An antibody Fv against a Streptomyces acyl carrier protein

An aspartate stands out at this site, set between two glutamines in an acidic loop that follows the first helix. The target is an acyl carrier protein from an unclassified Streptomyces, and the binder is an antibody Fv.

Target sequence: MNSENALEAITQVIRQLSEEQDQPIDHDTRLNEDLGLDSLSQIEVITSVEKLLSLTVPDDQVAKIRTVGDIVTVVLALSR

Starting Fv: VH: EVQLQESGPSLVKPSQTLSLTCSVTGDSVTKTSVSWIRKFPGNKLEYMGYINRNGKPYYHPSLKSRISITRDTSKNQHYLQLSSVTTEDTATYYCANLRRGYWGEGTLVTVSA VL: DIVLTQSPATLSVTPGDSVSLSCRASQSVYELLHWYQQKSHESPRLLIKYASTLQSGIPSRFSGSGSGTDFTLSINSVETEDFGMYFCQQSGSFPRTFGGGTKLEIK

Structure prediction before any mutation:
């Protein structure tokens, strides 16, 4: 799993869960401020990424996620 | 359930600004994401842009120099402005909530001298 | 922009026939492909979301399949109210794009 593939997978999840969030998405895109995702929706994104990639993100790492790039970083670390 | 209705002039002269209003009614949603789509003669559909629920607009790159999408949450209205129009901008214009699949009735705007 | 190519451009059928409409994307849109019906003088009507999810109030004779770049809308036993235009639309990449449409018409 590389950074590009991780970003594509995460972006697919975001767009599937919220069609309202169809703006350009990159590593610096903030989940709340840019995509308008509240805490519940952010958990849903992370849960769907876990399902898509067959991963389990520890709860303490979930709490630190703020940007799409944060999810990419966690996913890459867990897929090694 | 959300209902959308476009309104505005049906005839606009070249070089003028096309201005349309989308009125949103139904279930009370004070912040609604609205997209603008147009259908050209010949059945081609073009996504023009949208405004997210936080009021930030995003535009199709080919239109970004001429388009403005804004809203007034107190009136539940969204606005499309397209400047410097030509006859190529003649189309039926729709506002929609694409996530929910709700579309307005559409309004034909003809650009003609 | 992701280009969506619909084929055929026109399908002429008799009521009772079963048909399949194709939509091909220029790059993967995963399952983020949606189908609309538009009859003359009407707004587009969402039939299928996310490649295969039938929307509430849409007859079960409609179904969708596919993922990635190749998608199909199927109508089992076409009825007279089904004639009109069908569009695919992707939401996998900004900006959203639409296919050129398939016209379903009576033979």
């Amino acid at each position: 799993m590389n950074s590009e593939n991780a970003l594509e997978a995460i972006t697919q999840v975001i767009r599937q869960l919220s069609e309202e969030q169809d703006q350009p998405i990159d590593h610096d895109t903030r989940l709340n401020e840019d995509l308008g995702l509240d805490s519940l929706s952010q958990i849903e994104v992370i849960t769907s990424v876990e399902k898509l990639l067959s991963l389990t993100v520890p709860d303490d790492q979930v709490a630190k996620i703020r940007t799409v790039g944060d999810i990419v970083t966690v996913v890459l670390a867990l897929s090694r | 359930e959300v209902q959308l209705q476009e309104s505005g002039p049906s005839l606009v002269k070249p070089s003028q600004t096309l201005s349309l209003t989308c009125s949103v009614t139904g279930d009370s949603v004070t912040k609604t994401s609205v997209s603008w789509i147009r259908k050209f003669p010949g059945n081609k559909l073009e996504y023009m842009g949208y405004i997210n629920r936080n009021g930030k607009p995003y535009y199709h790159p080919s239109l970004k120099s001429r388009i403005s999408i804004t809203r007034d949450t107190s009136k539940n209205q969204h606005y499309l402005q397209l400047s410097s129009v030509t006859t190529e901008d003649t189309a039926t214009y729709y506002c929609a909530n694409l996530r929910r699949g709700y579309w307005g009735e559409g309004t034909l705007v003809t650009v003609s001298a | 922009d992701i280009v969506l190519t619909q084929s055929p451009a026109t399908l002429s059928v008799t009521p009772g026939d079963s048909v399949s409409l194709s939509c091909r994307a220029s790059q993967s849109v995963y399952e983020l492909l949606h189908w609309y019906q538009q009859k003359s003088h009407e707004s587009p009507r969402l039939l299928i979301k996310y490649a295969s999810t039938l929307q509430s109030g849409i007859p079960s004779r409609f179904s969708g399949s596919g993922s990635g770049t190749d998608f199909t809308l199927s109508i089992n036993s076409v009825e007279t109210e089904d004639f009109g235009m069908y569009f695919c639309q992707q939401s996998g990449s900004f900006p959203r794009t639409f296919g050129g449409g398939t016209k379903l018409e009576i033979k």

All structures and binding changes here come from computation, with no measurement to confirm them. Binder residues are marked HC or LC and numbered sequentially along each chain; unmarked residues belong to the target.

At the start, HC Y50, HC Y58, HC R99, LC F94 and LC R96 surround the loop from E19 to P24, with LC R96 salt-bridged to the aspartate, D22. The light chain also lies along the helix from E8 to Q16. Each design is built on the best so far, the template, which changes only when a design beats it.

The first design, LC F94L, is predicted to be unfavorable for binding. The CDR-L3 phenylalanine packs against D22, Q23 and P24, and with leucine the complex cannot be placed reliably. A flat ring probably covers this stretch, particularly the proline, better than a branched chain.

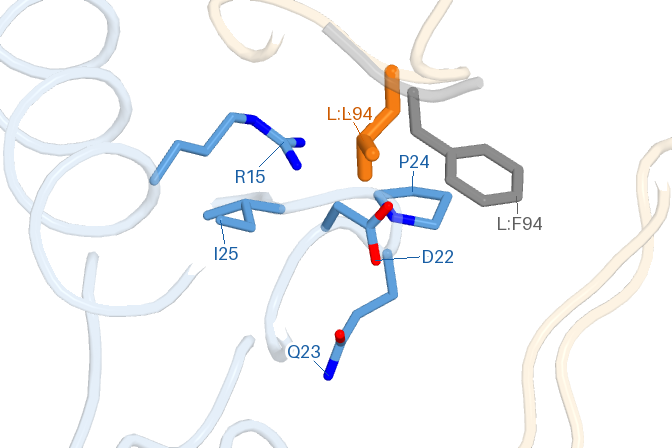
LC F94L overlaid on the template's pose near D22, Q23 and P24, with the old side chain gray, the new one orange and target residues blue. Here and below, any dashes link polar atoms that lie close in one sampled model; some don't hold up in repeat predictions, and the text doesn't count them.

Predicted affinity after HC Y50H turns out lower. This CDR-H2 tyrosine packs on E20 and D22 and hydrogen-bonds to their backbone and to Q23. Histidine yields no dependable model, perhaps because its smaller ring cannot reach those partners.

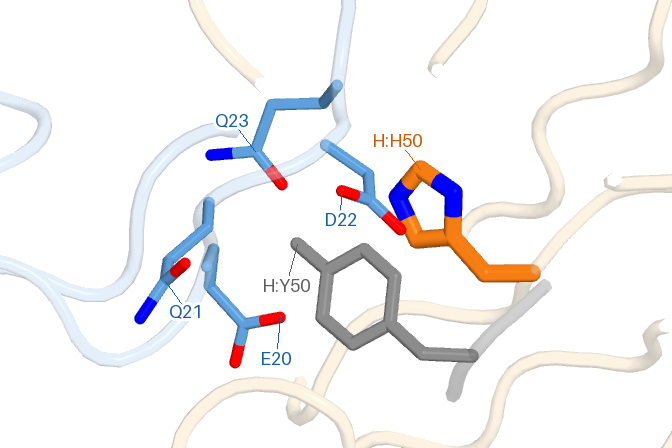
HC Y50H beside E20, D22 and Q23.

The HC Y58F variant matches the template in predicted binding. This CDR-H2 ring still packs on Q23 and P24 but gives up its hydrogen bond to Q23, while HC S33 and HC Y50 stop packing on E20. The hydroxyl seems dispensable, though the swap gains nothing and is not kept.

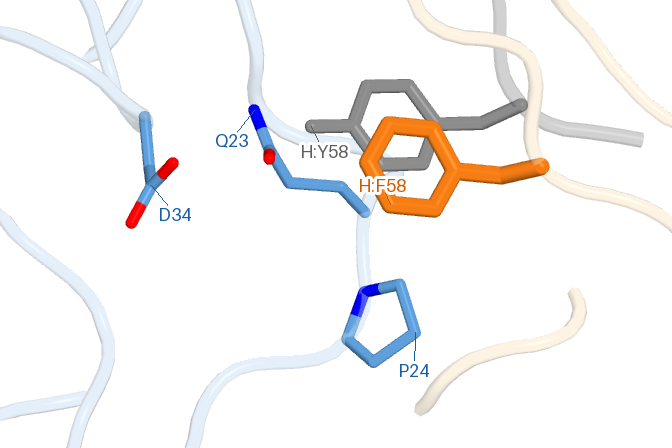
HC Y58F with Q23, P24 and D34.

Modeling suggests that HC R53Q/LC R96G loosens binding. HC R53 only grazes E20 and G36, whereas LC R96, in CDR-L3, pairs with D22 and hydrogen-bonds to the E19 backbone. No convincing complex emerges. The lost salt bridge is the obvious suspect, but both swaps remove positive charge and their effects cannot be separated.

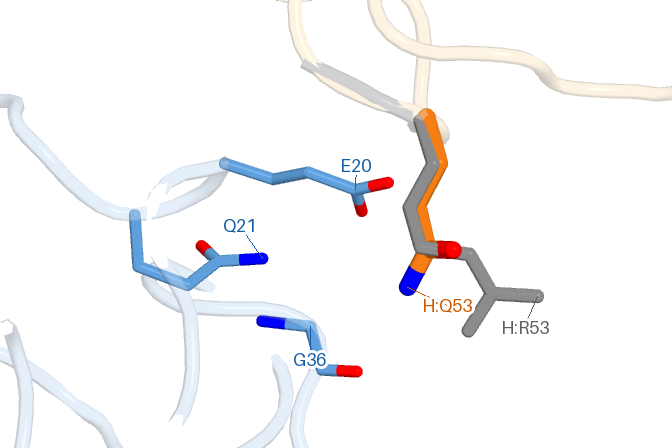
HC R53Q overlaid on the template's pose near E20, Q21 and G36.

With HC Y50F in place, computed binding is weaker than the template's, and the pose becomes uncertain. Only the hydroxyl is gone, so its hydrogen bonds to the loop appear to matter here in a way that they do not at HC Y58.

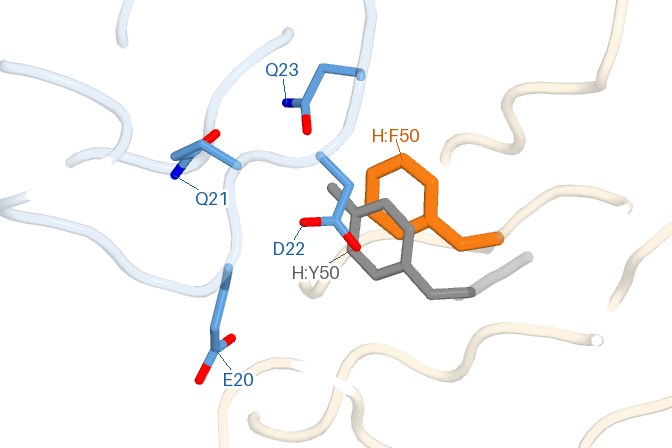
HC Y50F next to E20, D22 and Q23.

LC Y30H/L32Y, a double swap in CDR-L1, is unfavorable in the prediction. LC Y30 hydrogen-bonds to E8 and packs on Q12, while LC L32 rests against R15 and Q16. The variant has no well-defined placement. A tyrosine replacing the leucine might crowd the helix, but this design alone cannot assign blame.

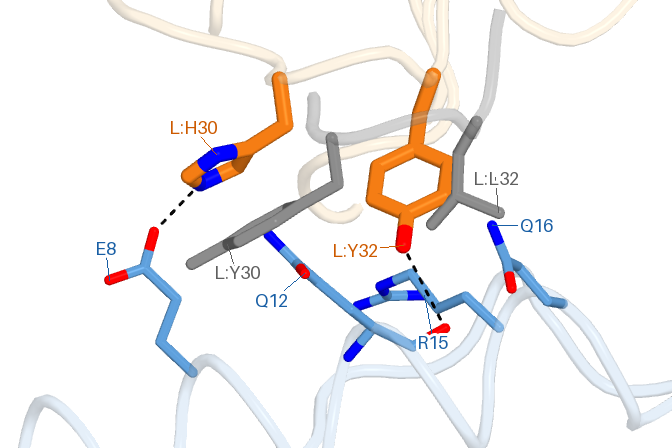
LC Y30H/L32Y facing E8, Q12, R15 and Q16.

Computed affinity following HC N54I/LC G92E comes out lower. HC N54, in CDR-H2, brushes N32, E33 and G36, and the backbone of LC G92, in CDR-L3, hydrogen-bonds to R15. The new complex is too uncertain to read. Either a greasy residue at a polar edge or an extra acid facing an acidic target could be responsible.

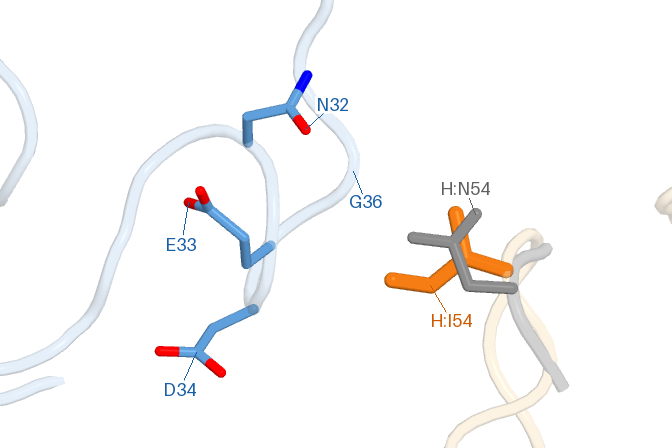
HC N54I near N32, E33, D34 and G36.

The HC R53E variant is predicted to underperform the template, with no trustworthy pose. This CDR-H2 arginine has so little contact with E20 and G36 that lost packing hardly explains it. Reversing the charge probably brings repulsion from E20 and its acidic neighbors.

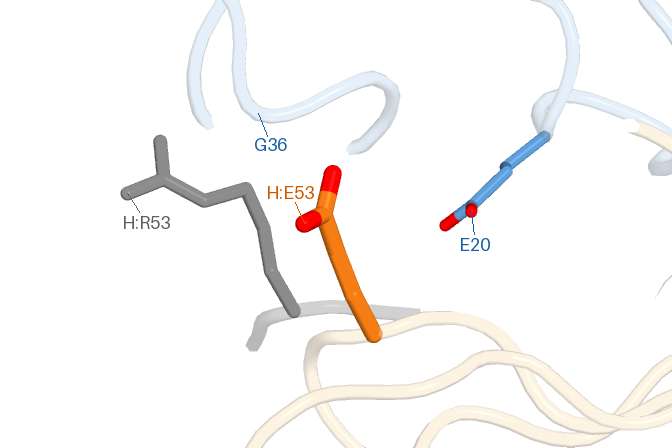
HC R53E with E20 and G36.

The modeled complex suggests that HC R100N leaves binding essentially unchanged. Neither side chain at this CDR-H3 position touches the target consistently. Elsewhere, HC S33 and HC Y50 lose contact with E20, while HC S35, HC R53 and HC N54 pick up D22, G36 and E33, respectively. These shifts seem to cancel, and the arginine stays.

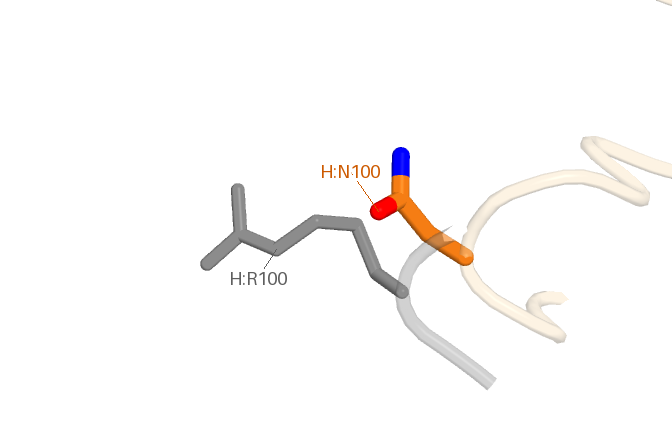
HC R100N, with no target residue close enough to draw.

With HC Y50Q, expected binding is weaker than for the template, and the model settles on no clear arrangement. Glutamine can hydrogen-bond but lacks the ring that lies on E20 and D22. Taken with histidine and phenylalanine, this suggests the position needs ring and hydroxyl together.

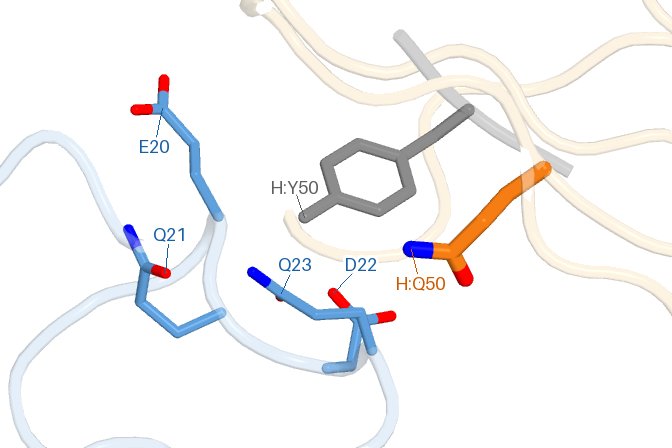
HC Y50Q alongside E20, D22 and Q23.

LC Y30H alone has no appreciable predicted effect and is not retained. Histidine keeps the packing on Q12 and hydrogen-bonds to it instead of E8. HC S35 and HC R99 gain loop contacts as HC S33 and HC Y50 let go of E20. Since histidine is tolerated, the earlier double swap probably suffered from LC L32Y, alone or in combination.

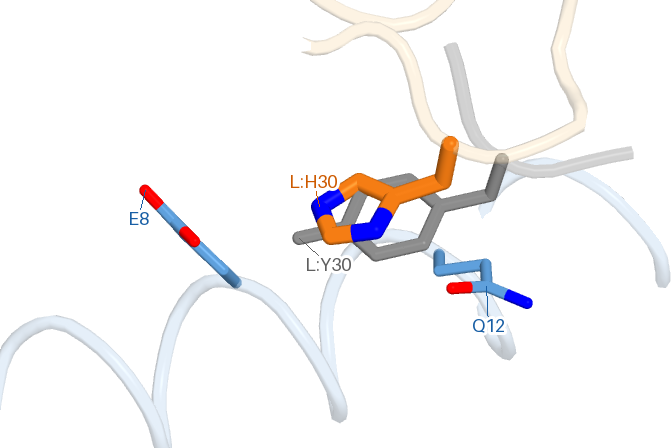
LC Y30H with E8 and Q12.

Modeled affinity after HC N97R is lower. The asparagine, at the base of CDR-H3, sits just within reach of E20, and arginine gives no credible complex. The contacts do not explain this; the charge looks suitable, so there may simply be too little room.

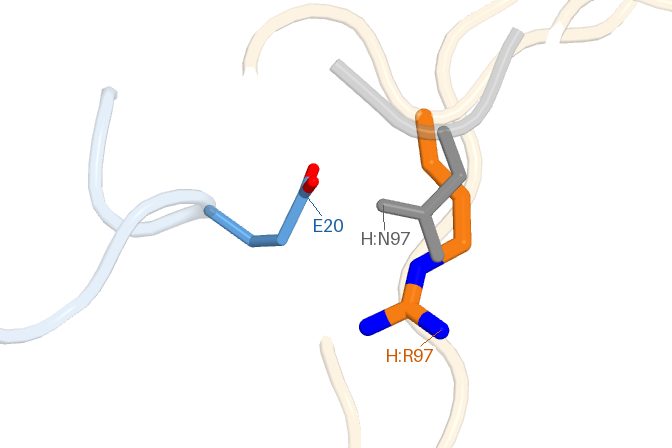
HC N97R near E20.

The HC R99K variant outperforms the template in predicted binding. The CDR-H3 arginine packs on E19 and E20, whereas lysine lies along S18, E19 and Q21 and hydrogen-bonds to the Q16 backbone. HC S35 gains a bond to D22, and some E20 contacts fade. The compact ammonium group may better suit the carbonyls exposed at the helix end. This design becomes the template.

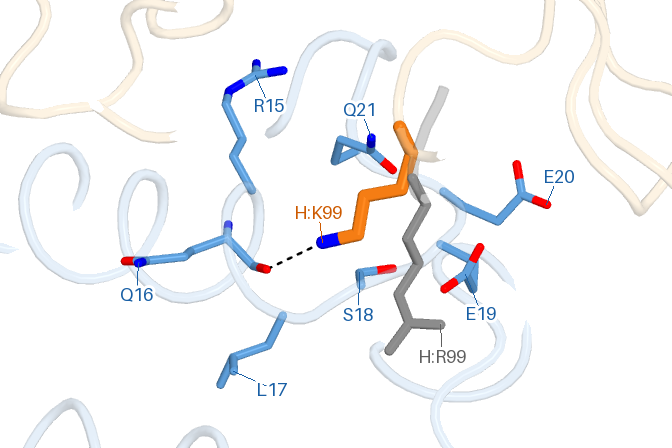
HC R99K among target residues R15 to Q21.

Modeling indicates that HC Y58S loosens binding relative to this new template, leaving the pose unresolved. Serine has a hydroxyl but no ring to lay on Q23 and P24. Since phenylalanine was tolerated, aromatic packing looks like this position's main contribution.

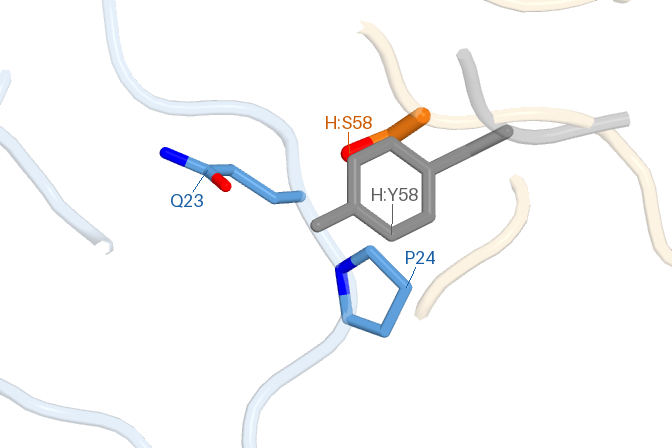
HC Y58S beside Q23 and P24.

With LC G92L in place, predicted binding is stronger than the template's. Glycine makes only glancing contact with R15 in this template; leucine packs on T11 and Q12 and hydrogen-bonds to R15 through its backbone. HC S33 and HC Y50 also gain hydrogen bonds to the loop, though HC K99 leaves Q21. Leucine apparently fills vacant space against the helix, so size alone is unlikely to have been the trouble with glutamate here. The swap joins HC R99K in the template.

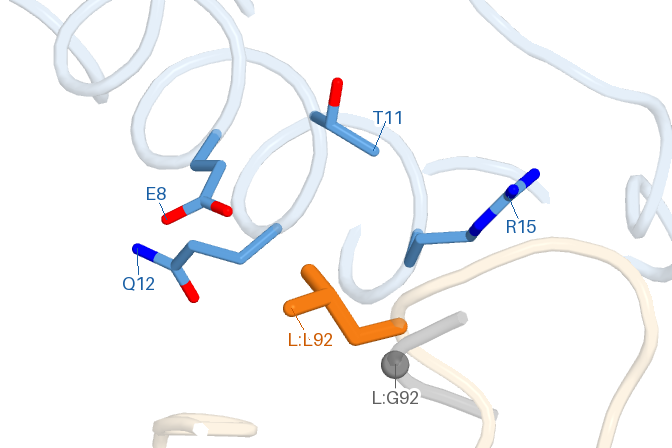
LC G92L against E8, T11, Q12 and R15.

LC Y30F/S93K is predicted to be strongly favorable. LC Y30 by now only packs on E8 and Q12, and phenylalanine extends that contact to A9. In CDR-L3, a serine that scarcely reaches R15 gives way to a lysine that packs on E8 and forms a salt bridge with it. Both changes make chemical sense, but neither is tested alone, so the credit is shared. Both are kept.

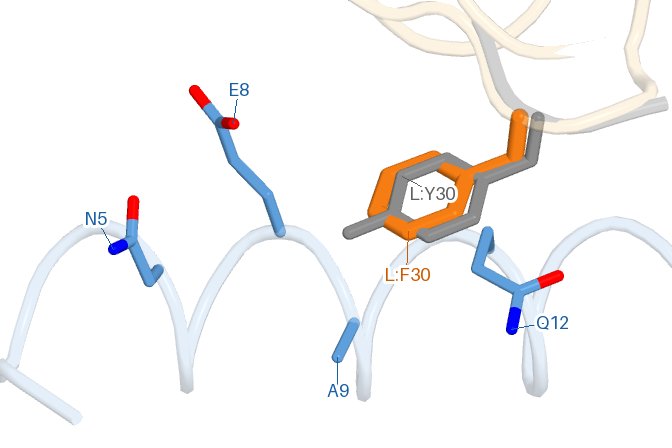
LC Y30F with N5, E8, A9 and Q12.

The best design overall carries HC R99K and LC Y30F/G92L/S93K. It is predicted to bind far better than the starting Fv, with a confidently modeled interface.

Final Fv: VH: EVQLQESGPSLVKPSQTLSLTCSVTGDSVTKTSVSWIRKFPGNKLEYMGYINRNGKPYYHPSLKSRISITRDTSKNQHYLQLSSVTTEDTATYYCANLKRGYWGEGTLVTVSA VL: DIVLTQSPATLSVTPGDSVSLSCRASQSVFELLHWYQQKSHESPRLLIKYASTLQSGIPSRFSGSGSGTDFTLSINSVETEDFGMYFCQQSLKFPRTFGGGTKLEIK

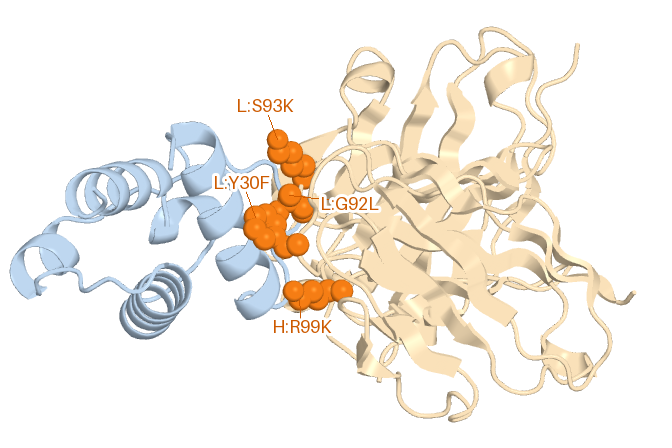
The final complex, target pale blue and binder pale orange, with side chains that differ from the start as orange spheres.

On the loop, the predictions favor aromatic rings backed by positive charge: tyrosine specifically at HC 50, tyrosine or phenylalanine at HC 58, and phenylalanine at LC 94, together covering D22 to P24. LC R96 holds the salt bridge to D22, although it is never swapped alone, and lysine is preferred at HC 99, where it meets backbone at the helix end. Along the helix, they favor leucine at LC 92 against T11 and Q12, leucine left in place at LC 32, and the pairing of LC F30 with LC K93 around E8.

The predictions argue against removing the loop-facing rings or the HC Y50 hydroxyl, putting an acid at HC 53, and probably adding bulk at LC 32. Even positive charge needs the right place, since arginine at HC 97 is disfavored despite the acidic loop beside it.